Student: An arginine stands beside a hydrophobic patch on the helices of this target, an AAA family ATPase from Cytophagales. How does a minibinder fit there?

The target sequence: MIIIVFGLPGVGKSFFAKSLAQKLKAKYLNTDIIRNEKYEHFDYNEHNKTDVYKHLINEMYNYAHSKKDLVLDGTFYKKRIREAFLKLSNDLNIKLNWIEITADEDVVKGRLSEKREHSEADYNVYLKIKEDFEPINTHEYLSLKSTNFNMDDMIKKAIDFINDK

The starting binder: QRSKRRRLRSVFRRFERIKKSGDESNRNLYFNLFIAAFLLYLDGDDDDFDDDDDDDESDEALLDRILEIAKIFRSLYLRAANQ

Modelled complex:
Amino acid sequence: MIIIVFGLPGVGKSFFAKSLAQKLKAKYLNTDIIRNEKYEHFDYNEHNKTDVYKHLINEMYNYAHSKKDLVLDGTFYKKRIREAFLKLSNDLNIKLNWIEITADEDVVKGRLSEKREHSEADYNVYLKIKEDFEPINTHEYLSLKSTNFNMDDMIKKAIDFINDK
Amino acid sequence: QRSKRRRLRSVFRRFERIKKSGDESNRNLYFNLFIAAFLLYLDGDDDDFDDDDDDDESDEALLDRILEIAKIFRSLYLRAANQ
């Protein structure tokens, strides 16, 4: 199966996604590089972007052979992108499980301000993606609110969701 | 931005020529076309984009065409795996 961990920047999704992948002995891939050029201050090399995407798609095709689970970590804020992965996974006969990570805005702002040098720029990226986040109405998903103290509970709920058939 | 949309159309034209030739022995060519088209699709919609007004095709229609390439690759891959 493939598990898509998605949500806004600063909500703790990457820490959760890595922890879940470790618990499931799944491969972890970050997909945010694909969509972040516009909202990030880093320059991306076009060849590096192409190599990241090619690697991701090769892993999805290899999953059809190896049966090794994948945890994908990205914002997935555009319906266009979510639908592209849904159609691709259906073509490959791969089950997708969608898990949203959220956090209260005060928690996000606090986490982003700890960098100090870029706190306003990082928070502005959060706000822009939040405004642009397109509603999900085409598939079932689990939503988990991240706090500073609930990682074990979040992992348990995620595993129950994945195993609930 | 606009060049990404134009490059996607170029990939589709190349796909149609190869498909019409009837040469299905080029499995890797179909995979490379699919990857190019899919990446252009994923990357082509990051801002205030006017593609919806540009020449008819919806995102759904574009994605269906991209996945047609993938289906041909998968079909050729499965035939080779059975040998």
């Amino acid at each position: 199966m493939i598990i898509i961990v998605f949500g806004l920047p600063g909500v703790g999704k990457s820490f959760f996604a890595k922890s879940l992948a470790q618990k499931l002995k799944a491969k972890y891939l970050n997909t945010d590089i694909i969509r972040n050029e516009k909202y990030e201050h880093f320059d991306y090399n076009e060849h590096n972007k192409t190599d990241v995407y090619k690697h991701l798609i090769n892993e999805m095709y290899n999953y059809a052979h190896s049966k090794k689970d994948l945890v994908l970590d990205g914002t997935f804020y555009k319906k266009r992108i979510r639908e592209a992965f849904l159609k691709l996974s259906n073509d490959l006969n791969i089950k997708l499980n969608w898990i949203e990570i959220t956090a209260d805005e005060d928690v996000v702002k606090g986490r982003l301000s700890e960098k100090r040098e870029h706190s306003e720029a990082d928070y502005n990226v959060y706000l822009k993606i939040k405004e642009d986040f397109e509603p999900i109405n085409t598939h079932e998903y689990l939503s988990l609110k991240s706090t500073n103290f609930n990682m074990d509970d979040m992992i348990k709920k995620a595993i129950d969701f994945i195993n609930d058939k | 931005q606009r060049s990404k949309r134009r490059r996607l159309r170029s990939v589709f034209r190349r796909f149609e020529r190869i498909k019409k030739s009837g040469d299905e022995s080029n499995r890797n060519l179909y995979f490379n076309l699919f990857i190019a088209a899919f990446l252009l699709y994923l990357d082509g919609d990051d801002d205030d984009f006017d593609d919806d007004d540009d020449d008819d095709e919806s995102d759904e229609a574009l994605l269906d065409r991209i996945l047609e390439i993938a289906k041909i690759f998968r079909s050729l891959y499965l035939r080779a795996a059975n040998q």

Tutor: Its second and third helices cover the patch, including the target's Ile57, Ala84 and Leu88, while its Asp45 and Asp59 pair with that arginine, Arg80. All structures and outcomes here are computed, not measured, and real binding may differ. Each mutant is compared with the best design so far, the reference.

Student: What does changing the binder's aspartate 64 to glutamate do?

Tutor: Predicted binding stays about the same. Either acid at this third-helix position forms a salt bridge with the target's Lys87, so the extra length seems to add little.

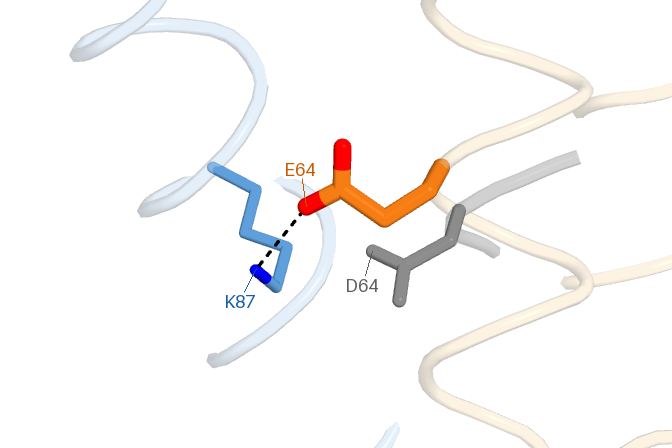
Aspartate 64 to glutamate beside Lys87, with the old side chain gray, the new one orange and target residues blue. In every panel, a dashed line is a polar contact in that particular model; the discussion ignores those that don't recur across predictions.

Student: And leucine 42 to glutamate, in the second helix?

Tutor: That mutant is predicted to bind far worse. Leu42 rests against the target's Ile81 and Phe85, whereas the mutant has no reliable placement. Burying a charge among those nonpolar groups is probably costly.

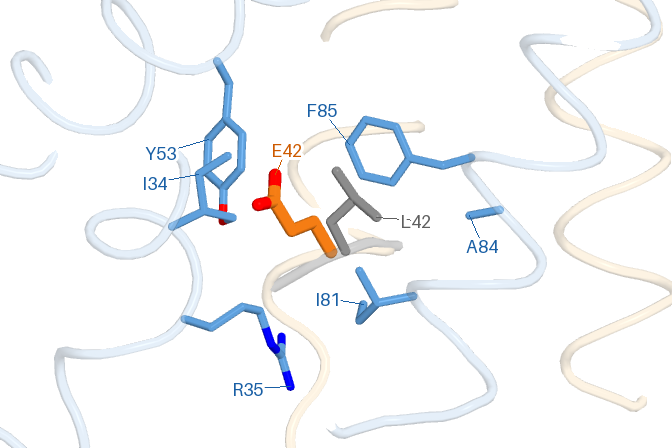
Leucine 42 to glutamate, overlaid on the reference pose, near Tyr53, Ile81 and Phe85.

Student: What about arginine 74 to aspartate, in the third helix?

Tutor: The prediction hardly moves. Arg74 hydrogen-bonds to the backbone of the target's Asp91 and touches its Leu92. Aspartate gives up that bond but lies against Leu92 and Tyr61, which may compensate.

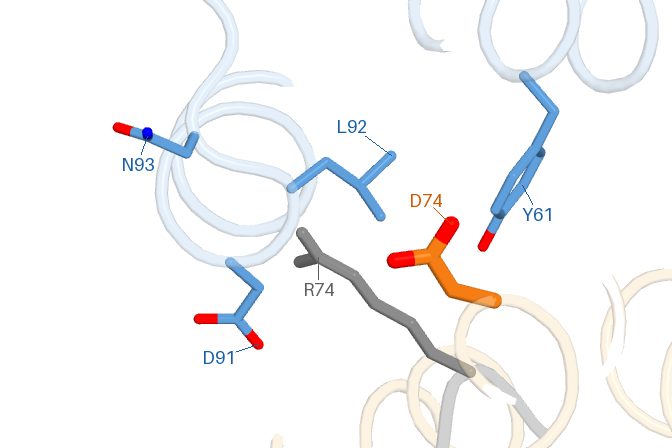
Arginine 74 to aspartate near Tyr61, Asp91 and Leu92.

Student: Suppose we combine lysine 4 to valine with leucine 42 to glycine?

Tutor: The pair is computed to be strongly unfavorable, and its position on the target is uncertain. Lys4, in the first helix, has no lasting target contact. Glycine removes the side chain facing Ile81 and Phe85 and can loosen a helix, so it is the likelier cause, though neither substitution is tested alone.

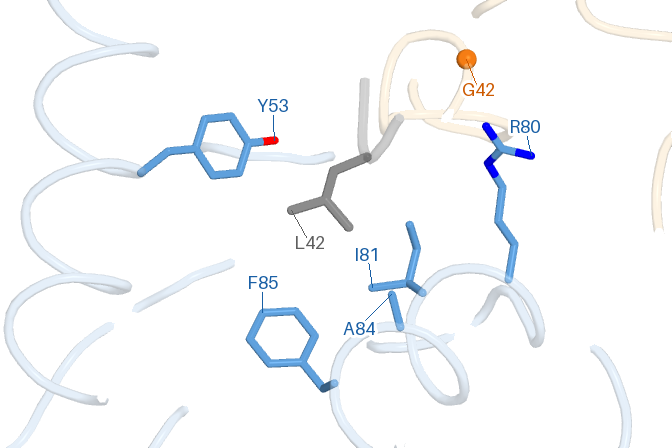
Leucine 42 to glycine, superimposed on the reference pose, near Tyr53, Ile81 and Phe85.

Student: How does leucine 42 to alanine fare?

Tutor: It is predicted to bind more weakly, again without a dependable arrangement. Alanine is nonpolar and suits a helix, so the loss suggests that this spot also needs enough bulk to reach the target.

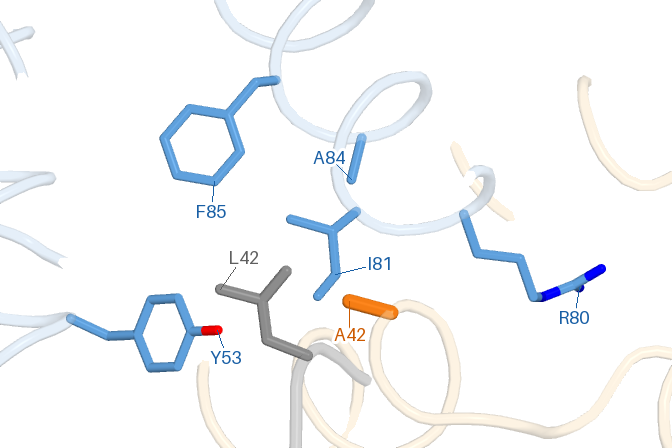
Leucine 42 to alanine near Tyr53, Ile81 and Phe85.

Student: And tyrosine 41 to glutamate together with arginine 74 to valine?

Tutor: This mutant is predicted to bind much more weakly. No trustworthy complex emerges. In the reference, Tyr41 of the second helix lies against the target's Arg80 and Ala84, with a backbone hydrogen bond to Arg80. Since position 74 tolerates aspartate, losing the ring may matter more, but valine's part is not separated out.

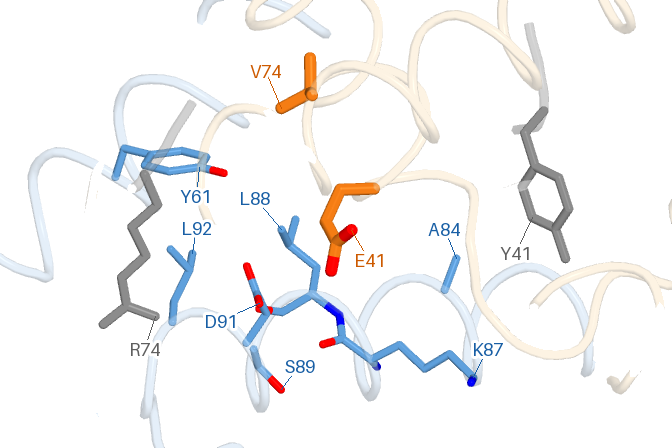
Tyrosine 41 to glutamate and arginine 74 to valine, overlaid on the reference pose, with Tyr61, Ala84, Asp91 and Leu92.

Student: What happens with lysine 71 to arginine, in the third helix?

Tutor: It is predicted to bind better, and becomes the reference. Lys71 merely touches the target's Asp91, while arginine forms a salt bridge with it, perhaps because its broad charged tip meets the carboxylate more easily. The gain comes despite the binder's Arg5 now sitting near the like-charged Arg80.

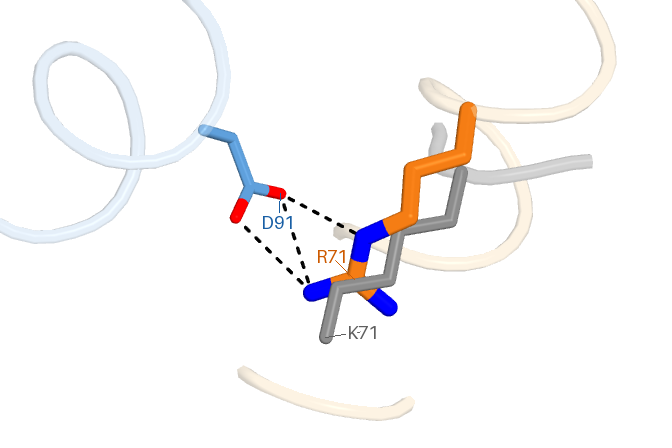
Lysine 71 to arginine beside Asp91.

Student: Then arginine 71 to glutamate?

Tutor: The reversal is computed to be highly unfavorable. The binder no longer settles convincingly on the target. Replacing Asp91's salt-bridge partner with another acid plausibly turns attraction into repulsion, and Arg71 stays.

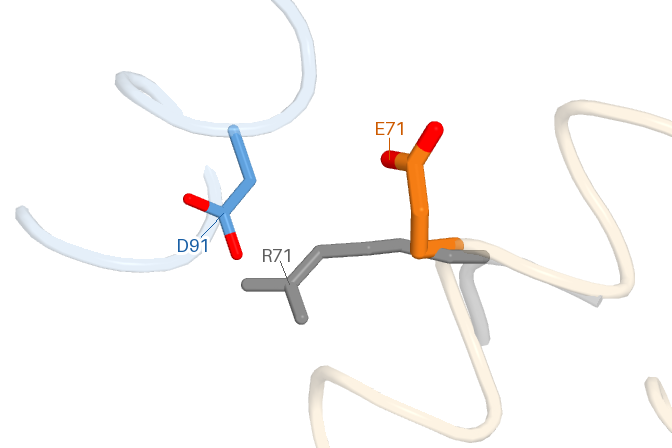
Arginine 71 to glutamate beside Asp91.

Student: What about leucine 42 to isoleucine with leucine 63 to phenylalanine?

Tutor: Together they are predicted to bind more tightly, and both enter the reference. Ile42 keeps the contacts leucine now has with the target's Tyr53 and Ile81, and adds a backbone hydrogen bond to its Lys78. In the third helix, Phe63 covers Ala84 and Lys87 as leucine does, with a broader surface.

Elsewhere, the binder's Phe38 reaches Tyr53, Phe49 reaches Arg80 and Asp45 pairs with Lys78. Its Arg5 leaves Arg80, and Glu60 and Asp64 lose their bridges to Lys87. A closer nonpolar fit may explain the gain, but neither substitution can take the credit alone.

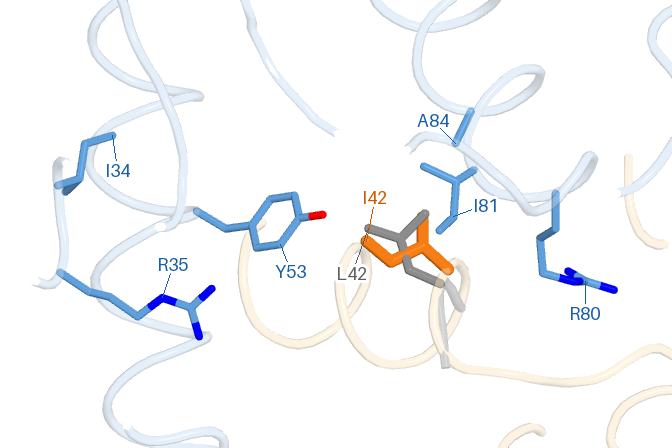
Leucine 42 to isoleucine near Tyr53, Arg80 and Ile81.

Student: And isoleucine 35 to tyrosine, in the second helix?

Tutor: The mutant is predicted to bind worse. Ile35 sits against the target's Lys54 and Ile57. Tyrosine keeps these, reaches Tyr53, and hydrogen-bonds to Asp51 and the Lys54 backbone. Yet the binder's Phe31 loses Ile57, its Phe38 shifts from Tyr53 to Ile57, and its Asp43 loses a salt bridge with Lys49. The large ring seems to gain contacts at its neighbors' expense.

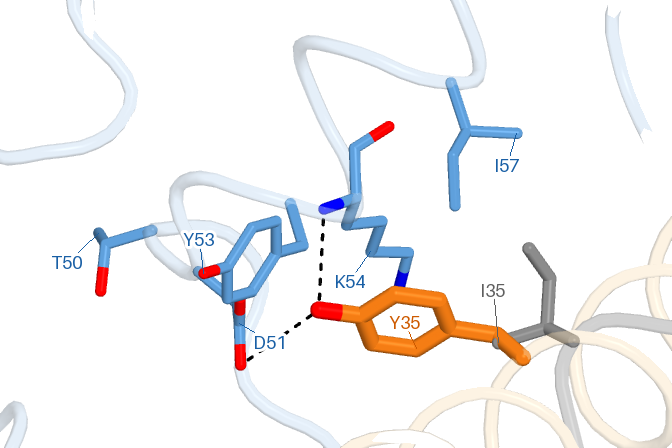
Isoleucine 35 to tyrosine near Asp51, Tyr53, Lys54 and Ile57.

Student: How about phenylalanine 31 to glutamine plus isoleucine 35 to leucine?

Tutor: Computed binding is essentially unchanged, so neither is kept. Phe31, also in the second helix, touches the target's Lys54, Ile57 and Asn58; glutamine instead hydrogen-bonds to Asn58. Leu35 stays on Lys54 and trades Ile57 for Tyr53. Gains and losses may cancel.

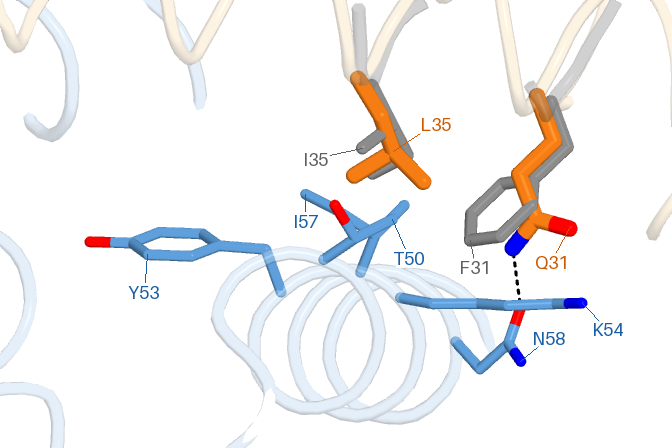
Phenylalanine 31 to glutamine and isoleucine 35 to leucine near Tyr53, Lys54, Ile57 and Asn58.

Student: What of alanine 70 to glycine with tyrosine 77 to arginine, both in the third helix?

Tutor: This combination is computed to be favorable and becomes the reference. Ala70 has a backbone hydrogen bond to the target's Tyr61, which glycine only grazes. Tyr77 hydrogen-bonds to the target's Asn62, while arginine, a flexible donor, reaches both Asn58 and Asn62. The binder's Phe31 also meets Tyr61 and its Arg74 pairs with Asp91, though Asp45 loses Lys78. The added polar bonds may help, but the substitutions' shares are unknown.

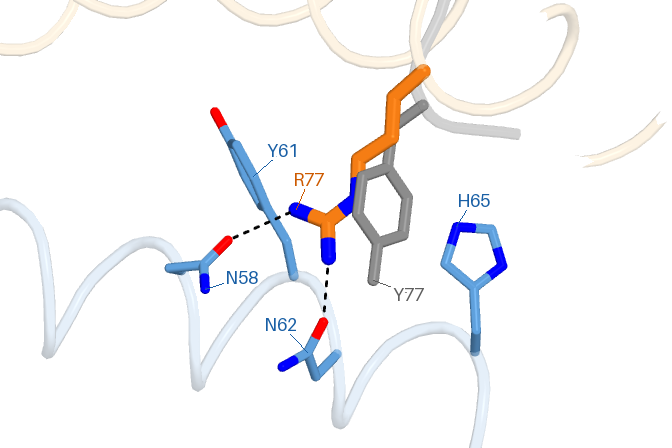
Tyrosine 77 to arginine near Asn58, Tyr61 and Asn62.

Student: And leucine 8 to isoleucine with aspartate 54 to glutamate?

Tutor: There is no clear predicted difference. These positions, in the binder's first helix and a loop, make no regular target contact before or after. Its Asp64 regains Lys87, while Phe31 and Arg74 lose Tyr61 and Arg74 loses its Asp91 bridge, shifts with no evident direct cause.

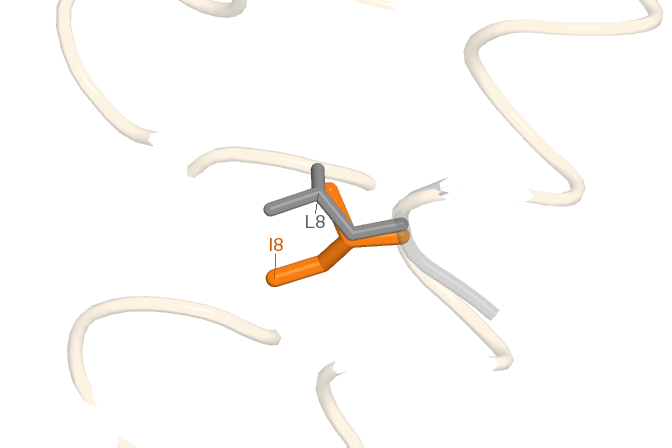
Leucine 8 to isoleucine, with no target residue close enough to draw.

Student: What does isoleucine 72 to tyrosine do?

Tutor: It is computed to be roughly neutral. Although this position is in the third helix, neither side chain engages the target consistently. The binder's Arg77 loses its bond to Asn58 at no apparent cost.

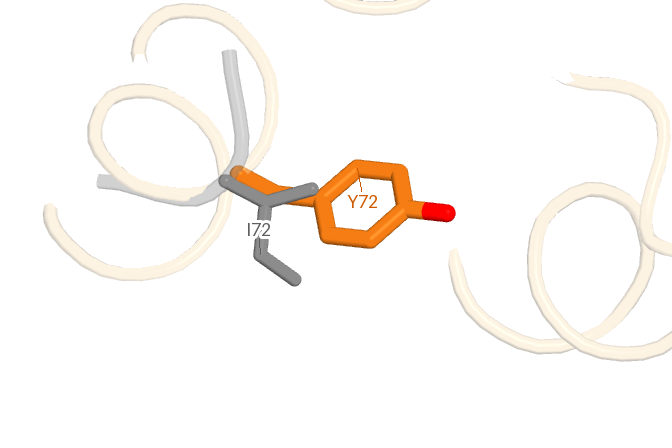
Isoleucine 72 to tyrosine, with no target residue near enough to show.

Student: And arginine 74 to aspartate in the present reference?

Tutor: Again, it is predicted to bind about equally well. Aspartate gives up the target's Leu92 and the Asp91 salt bridge, keeps Tyr61 and hydrogen-bonds to His65. The binder's Gly70 and Arg77 gain hydrogen bonds with Tyr61, while Phe31 loses Tyr61 and Arg77 loses Asn58. This position appears able to swap partners, and Arg74 stays.

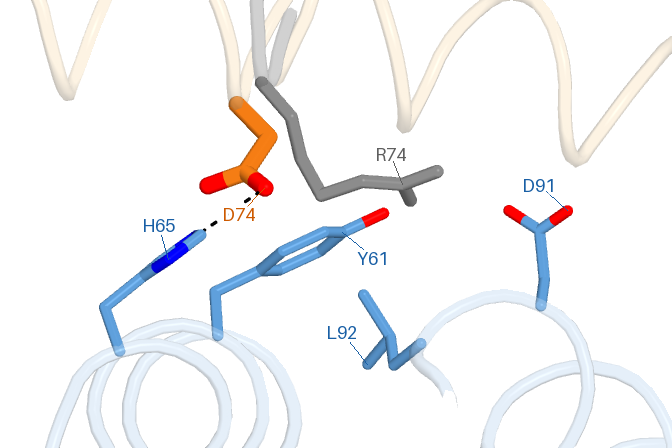
Arginine 74 to aspartate near Tyr61, His65, Asp91 and Leu92.

Student: Which design is best overall?

Tutor: The one carrying Ile42, Phe63, Gly70, Arg71 and Arg77. It is predicted to bind far better than the starting binder, with a confidently modelled interface.

Its sequence: QRSKRRRLRSVFRRFERIKKSGDESNRNLYFNLFIAAFLLYIDGDDDDFDDDDDDDESDEALFDRILEIGRIFRSLRLRAANQ

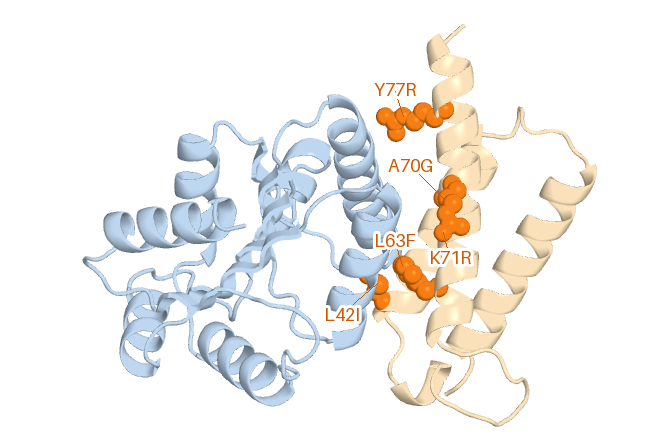
The final complex, with the target pale blue, the binder pale orange and side chains that differ from the start as orange spheres.

Student: So what does this target want from a binder?

Tutor: The predictions favor nonpolar cover for its Tyr53, Ile57, Ile81, Ala84, Phe85 and Leu88, supplied by the binder's Phe34, Ile35, Phe38, Ile42, Phe63 and Leu67. Position 42 does best with a sizable aliphatic side chain, and position 41 probably benefits from its ring beside the target's Arg80, which also pairs with the binder's Asp59.

Around that core, they favor arginine at 71 facing the target's Asp91. Arginine at 77 toward its Asn58 and Asn62 is supported only together with Gly70, and Phe63 only together with Ile42. Position 74 accepts either arginine or aspartate. They argue against glutamate or a small residue at 42, glutamate at 71, and tyrosine at 35, where extra contacts come with weaker predicted binding.